The target is a tail assembly chaperone.

Target sequence: MSENFNNDLNKKSQEELELEKRQDERQVIDRLIRGVNDTYIKDYDLPEYDLKFTIKIKAPNAIQLAKIHARTASYLDGMNIYQSEYILIVYQTLSTLKLCGIDVPEFIKKEEELYNLDIIYTIGRDFINWLDTFRR

Starting binder: QSRESERRRRALAQLREIRAELEGLAEKAQRLKPEVAANPGLPGGPEALAAKLESNDRELADFDRRIDAIEQ

Predicted starting complex, target first:
Amino acid sequence: MSENFNNDLNKKSQEELELEKRQDERQVIDRLIRGVNDTYIKDYDLPEYDLKFTIKIKAPNAIQLAKIHARTASYLDGMNIYQSEYILIVYQTLSTLKLCGIDVPEFIKKEEELYNLDIIYTIGRDFINWLDTFRR
Amino acid sequence: QSRESERRRRALAQLREIRAELEGLAEKAQRLKPEVAANPGLPGGPEALAAKLESNDRELADFDRRIDAIEQ
């Protein structure tokens, strides 16, 4: 997803590319006007796992995004471009939480004990949707 | 009949949702084949795309097996 985060978002139809460009321009203007109002916050209530927690992620700047990509590559031993979209999203999300997460829940910080990657995928999907739609 | 049955149904719904999303992403990646074939200098080239597509298929099959296991 790190490589797909950049490439897949930009490798769309001609219509989608133009719409994405306009959305990007609006997001840049909004950031210039609002300052650092780029924090994603979402509450999760997953009764199937008996988990309730909050995810807070400060939207990465360009330097942080590069570091996220580098950490994702470290997780994947440089095999990023060969991996499924699921795996890319999972490890990019872990990298994003590590570098830009605020008050990250303990069960996620204990990566060695993290068995349910579906939860990480869900967090990543939601954050990517936020970046694409709301700029927040 | 139990709270376990309800939790199983919710877990199944989550797996199906993720599977549907991954199928969409896999289809999107599949659409890159002609562009990548025409521009072999793109990062990774056709071989990397083929490996990615195969990895996507394995993940979808894995989700199918996990869904089947819960439905049993």

All structures and binding outcomes here are computed predictions; none has been measured in an experiment.

What do E17R and E59D do to the starting binder? Its Glu17 forms a salt bridge with target Arg125, and its Glu59 rests against target Ser84 and Tyr86. Predicted binding is improved, and this variant becomes the parent sequence, the basis for further replacements. Arg17 gives up the bridge, while Asp59 hydrogen-bonds to target Ser84, which the shorter acid may reach more comfortably.

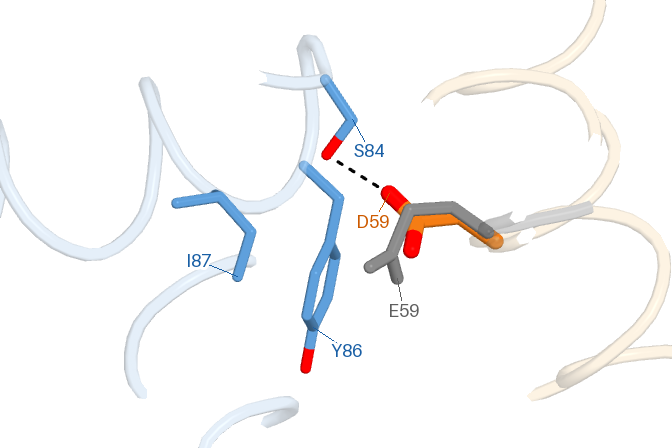
E59D near target Ser84, Tyr86 and Ile87, with the old side chain gray, the new one orange and target residues blue. Throughout, dashed lines are the polar contacts of just the one model drawn; the description keeps to bonds found in a majority of the models.

How do A11L and E35I fare? Binder Ala11 only grazes target Glu48, and binder Glu35 has no lasting contact. The pair is predicted to stabilize the complex and is kept. Leu11 lies against target Glu48 and Tyr49, probably burying more surface, while Ile35 stays out of the interface.

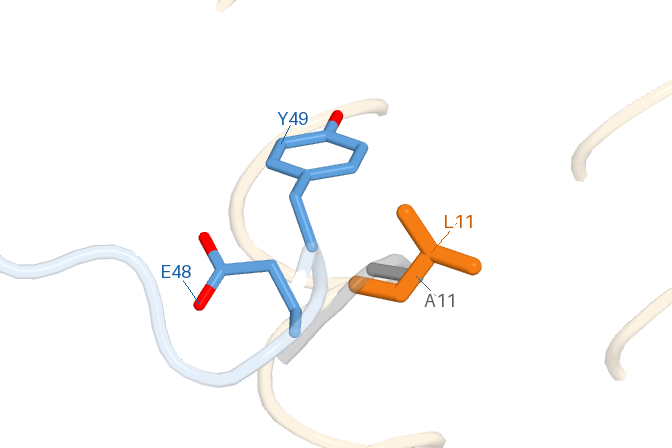
A11L beside target Glu48 and Tyr49.

What follows from R7N, R10K and K52Y? Both binder arginines contact target Glu48, while binder Lys52 bonds to the target's Gln83 backbone and pairs with its Glu85. The variant is far inferior by the score and is dropped. No reliable binding arrangement emerges, possibly because positive charges facing target acids are lost.

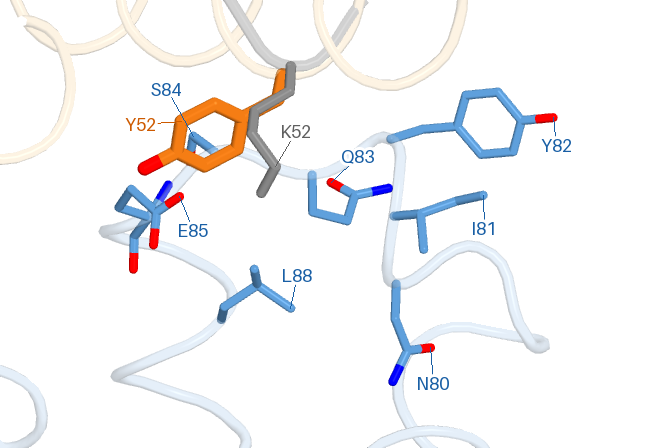
K52Y overlaid on the parent pose, near target Gln83 and Glu85.

What about E21K, L25R and A48S? Binder Glu21 bonds to target Tyr121 and Arg125, Leu25 touches target Glu85, and Ala48 meets target Ile81 and Tyr82. Predicted binding is sharply reduced, so the parent sequence stands. The binder's placement becomes uncertain; repulsion between its Lys21 and target Arg125 may contribute.

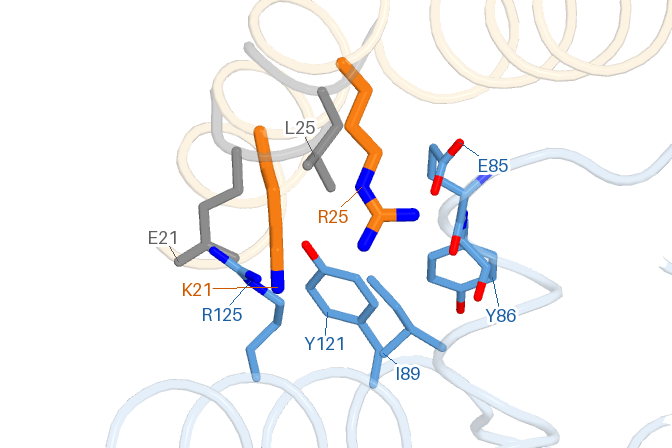
L25R and E21K overlaid on the parent pose, near target Glu85, Tyr121 and Arg125.

How does the complex respond to I18Y and S55I? Binder Ile18 sits against target Asp118 and Tyr121, and Ser55 against target Ser84. These replacements are computed to be highly unfavorable and are discarded. No dependable pose is found, perhaps because larger side chains crowd the interface.

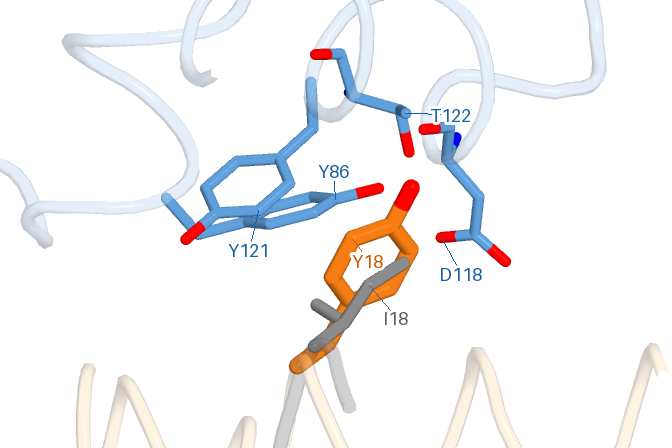
I18Y overlaid on the parent pose, near target Asp118 and Tyr121.

What happens with A48R and K52Y? Binder Ala48 touches target Ile81 and Tyr82, and Lys52 engages target Gln83 and Glu85. The pair is predicted to destabilize the complex severely and is not kept. The model cannot place the binder with confidence, with added bulk and the lost salt bridge both plausible causes.

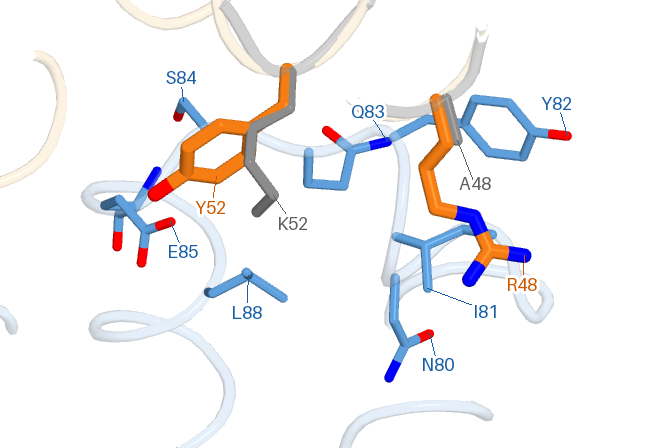
K52Y and A48R overlaid on the parent pose, near target Ile81, Tyr82 and Glu85.

Where do L11Q and F63T lead? Binder Leu11 contacts target Glu48 and Tyr49, and Phe63 contacts target Tyr86 and Asp118. This trial is far inferior by the score, leaving the parent sequence in place. Its pose is unresolved, probably because two hydrophobic contact residues turn polar.

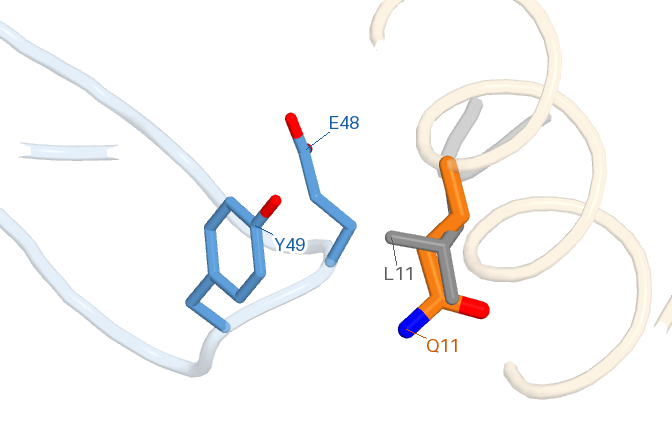
L11Q overlaid on the parent pose, beside target Glu48 and Tyr49.

What is the effect of A51T and S55G? On the binder's second helix, Ala51 meets target Tyr82 and Ser55 meets target Ser84. Predicted binding is improved, and both carry forward. Thr51 retains its partner, Gly55 only brushes target Ser84, and binder Lys52 now also leans on target Gln83. Removing a side chain may let the helix settle against this target loop.

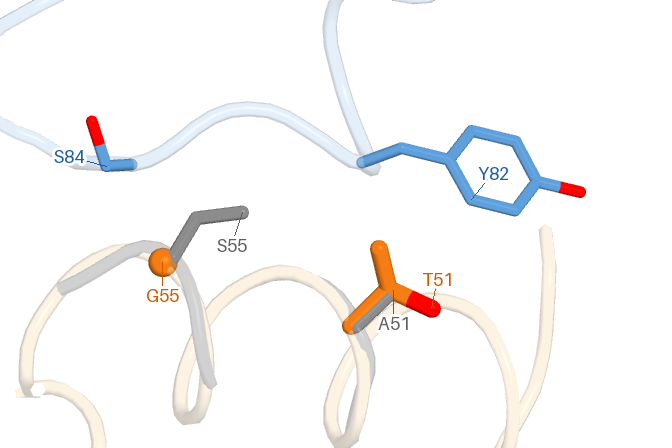
S55G and A51T near target Tyr82 and Ser84, with the old binder overlaid on the new pose.

How do Q14S and R16H compare? Binder Gln14 hydrogen-bonds to target Tyr49, while binder Arg16 has no regular partner. Predicted binding is essentially unchanged, and the parent sequence stays. Ser14 loses the bond and His16 remains unengaged, but a new salt bridge from binder Arg7 to target Asp50 may compensate.

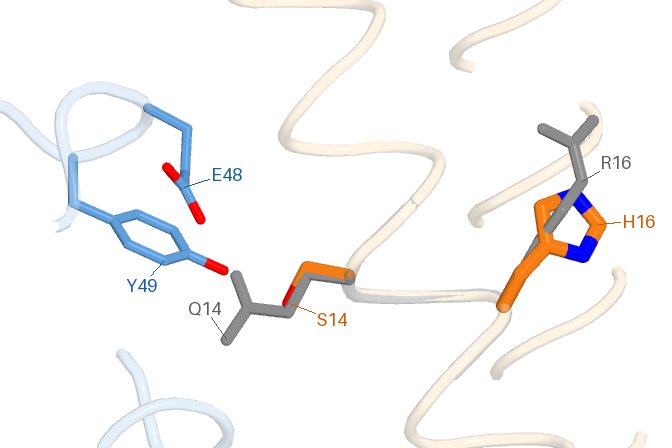
Q14S and R16H with target Glu48 and Tyr49, the old binder overlaid on the new pose.

What comes of R10A, Q14T and L32R? Binder Arg10 touches target Pro47 and pairs with target Glu48, Gln14 bonds to target Tyr49, and Leu32 makes no lasting contact. The combination is computed to be favorable and joins the parent sequence. Ala10 still touches target Glu48, Thr14 hydrogen-bonds to it, and Arg32 stays free. Binder Lys52 gains a backbone hydrogen bond with target Tyr82, and the new bonds may outweigh those lost.

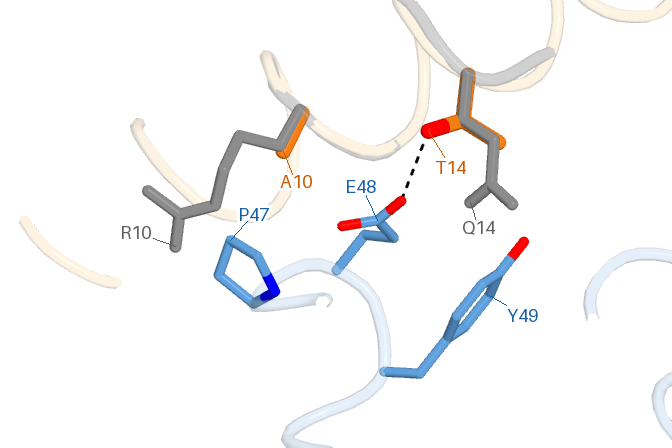
Q14T and R10A near target Pro47, Glu48 and Tyr49, with the old binder overlaid on the new pose.

What do E21D and L25F bring? Binder Glu21 bonds to target Tyr121 and Arg125, and Leu25 rests on target Glu85. Predicted binding is reduced, and neither is kept. Asp21 preserves the bonds and Phe25 additionally reaches target Ile89 and Tyr121, but the binder shifts, costing its Leu22 and Lys52 some contacts. The local gain seems to compromise the wider fit.

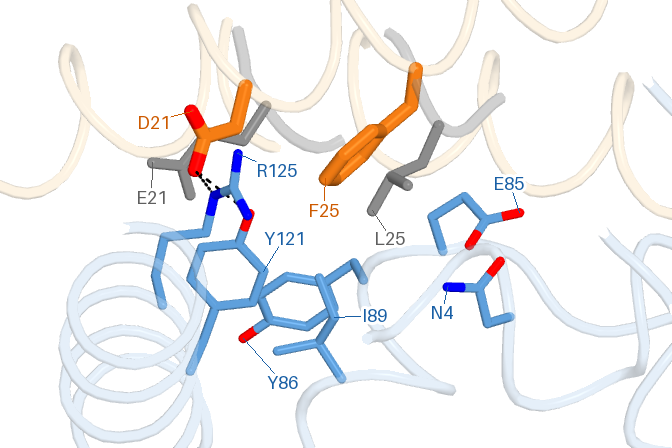
L25F and E21D near target Glu85, Ile89, Tyr121 and Arg125.

How does a trial of R17A and F63Q turn out? Binder Arg17 skims target Thr122, while Phe63 lies against target Tyr86 and Asp118. It is far inferior by the score and is set aside. The pose moves, Ala17 has no stable contact, and Gln63 scarcely reaches target Asp118. Lost aromatic packing is the likelier cause.

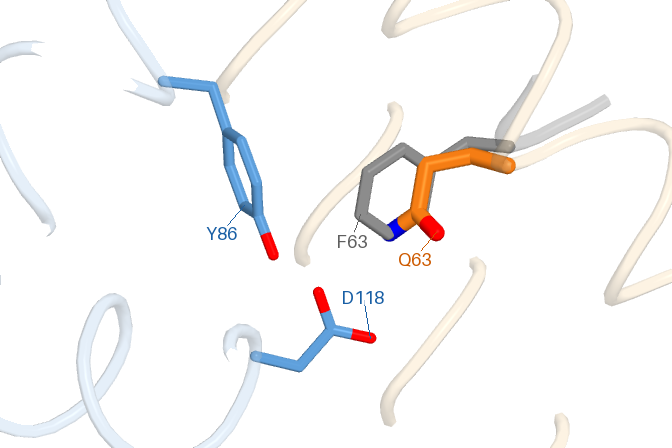
F63Q beside target Tyr86 and Asp118.

What changes with A29K and A48L? Binder Ala29 grazes target Glu85, and Ala48 meets target Ile81 and Tyr82. The pair is predicted to destabilize the complex and is dropped. Leu48 keeps the same partners, while binder Lys29 gains a salt bridge to target Glu85 and binder Lys52 loses its own. The lysines may compete for one acid.

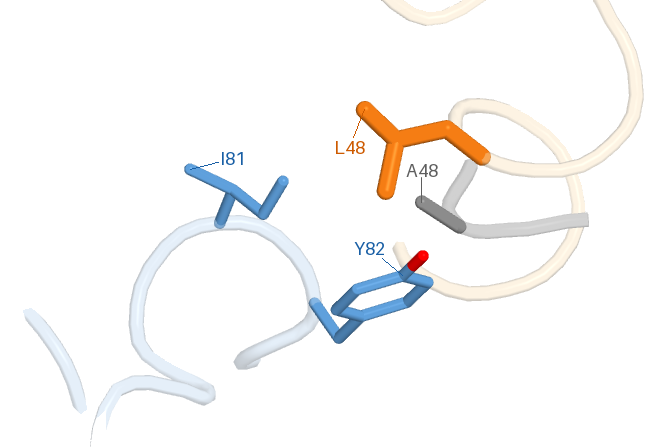
A48L beside target Ile81 and Tyr82.

And L11N with N56I? Binder Leu11 contacts target Glu48 and Tyr49, while Asn56 touches target Ser84 and bonds to the target's Glu85 backbone. Predicted binding is greatly reduced, so the parent sequence remains. Asn11 hardly reaches its neighbors, Ile56 cannot make the side-chain hydrogen bond, and in the shifted pose binder Glu21 leaves target Tyr121. New bonds from binder Asp59 to the target backbone apparently cannot compensate.

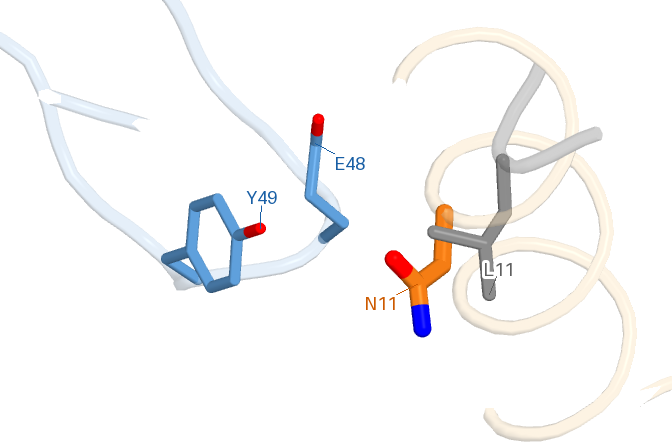
L11N beside target Glu48 and Tyr49.

How do T14E, L25F and N56V perform? Binder Thr14 bonds to target Glu48, Leu25 touches target Glu85, and Asn56 bonds to that residue's backbone. The set is computed to be strongly unfavorable and is discarded. No trustworthy pose results; an acid facing target Glu48, extra bulk and a lost hydrogen bond could all contribute.

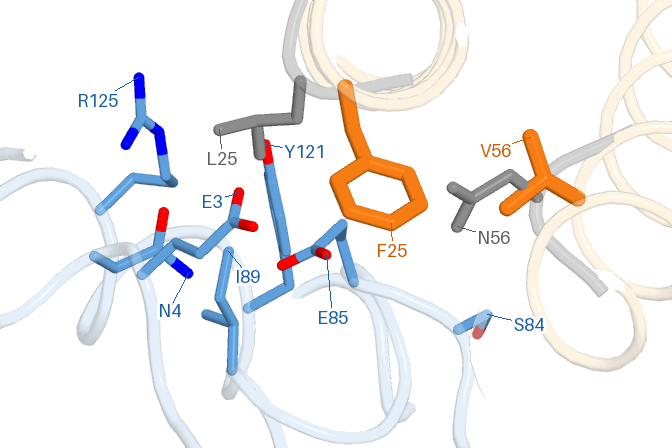
L25F and N56V overlaid on the parent pose, near target Ser84, Glu85 and Ile89.

What results from R32Y and A48W? Binder Arg32 has no consistent contact, and Ala48 sits against target Ile81 and Tyr82. The variant is inferior by the score and is not adopted. Tyr32 remains free and Trp48 keeps both partners, but binder Lys52 stops leaning on target Gln83, perhaps because the large ring hinders close approach.

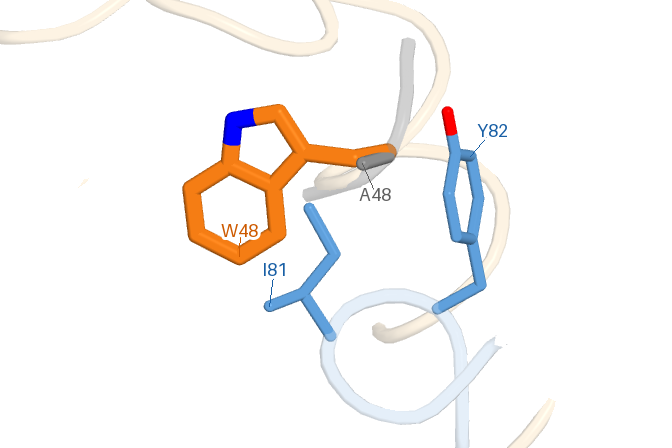
A48W beside target Ile81 and Tyr82.

What if R17P is paired with E21L? Binder Arg17 brushes target Thr122, and Glu21 bonds to target Tyr121 and Arg125. These replacements are predicted to destabilize the complex greatly, and the parent sequence stands. The binder has no reliable placement: proline may distort its first helix, and leucine cannot supply the polar bonds.

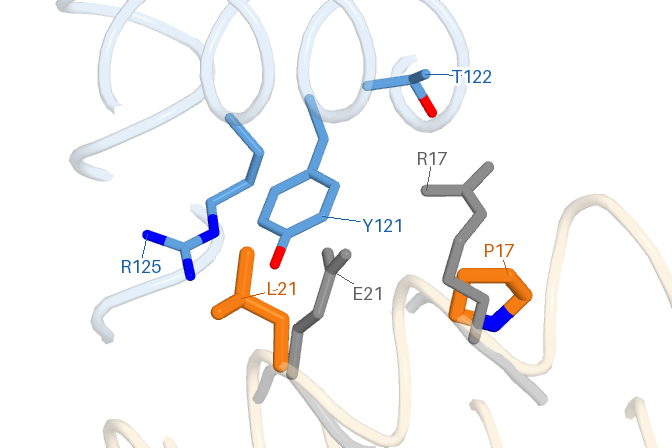
E21L and R17P overlaid on the parent pose, near target Tyr121, Thr122 and Arg125.

How do L11Y, G44A and G55Q work out? Binder Leu11 contacts target Glu48 and Tyr49, while its Gly44, in the loop, and Gly55 graze target Ile81 and Ser84, respectively. Predicted binding is reduced, and none is kept. All three new side chains pack against those same partners, but binder Lys52 loses its backbone bond to target Tyr82 and its packing against target Gln83. Added bulk may hold the second helix away.

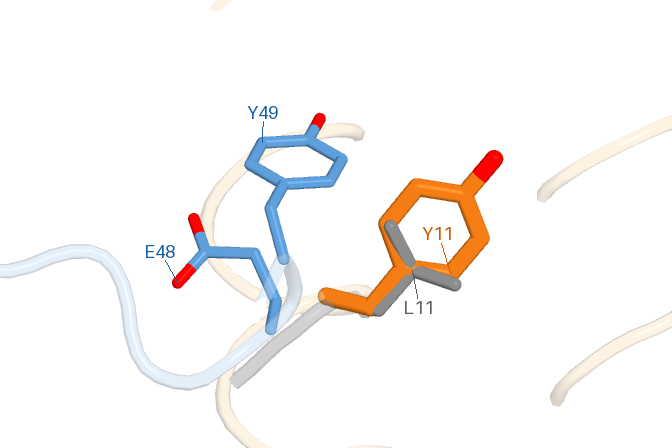
L11Y beside target Glu48 and Tyr49.

The best design, far superior to the start by the score, carries R10A, A11L, Q14T, E17R, L32R, E35I, A51T, S55G and E59D.

Final binder: QSRESERRRALLATLRRIRAELEGLAEKAQRRKPIVAANPGLPGGPEALATKLEGNDRDLADFDRRIDAIEQ

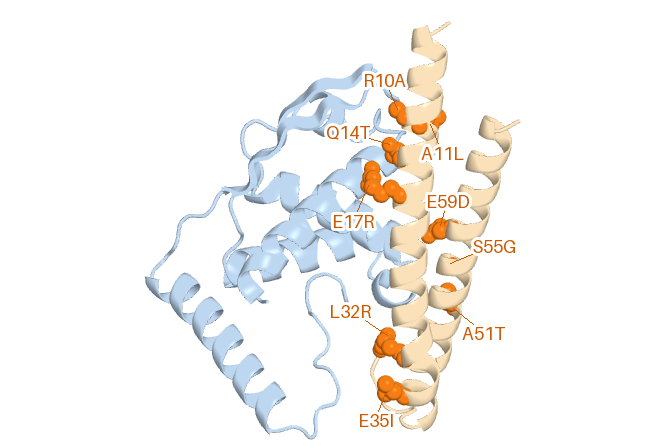
The final complex, with the target pale blue, the binder pale orange and side chains that differ from the start as orange spheres.

What does this target want from a binder? Replacements always come in groups here, so individual roles are inferred. On the binder's first helix, the predictions favor hydrophobic Leu11 against target Glu48 and Tyr49, flanked by hydrogen-bonding Arg7 and Thr14. Binder Ile18, Leu22 and Leu25 supply aliphatic packing, and acidic Glu21 holds target Tyr121 and Arg125.

On the second helix, they favor small residues at 48 and 55, with Thr51 and the bonding side chains of Lys52, Asn56 and Asp59 along target residues 81 to 85. Aromatic Phe63 covers target Tyr86, and Arg66 pairs with target Asp118. The predictions argue against polar amides at binder position 11, a nonaromatic residue at 63, bulkier residues at 18, 25, 48 or 55, and giving up the polar bonds at 21, 52 or 56.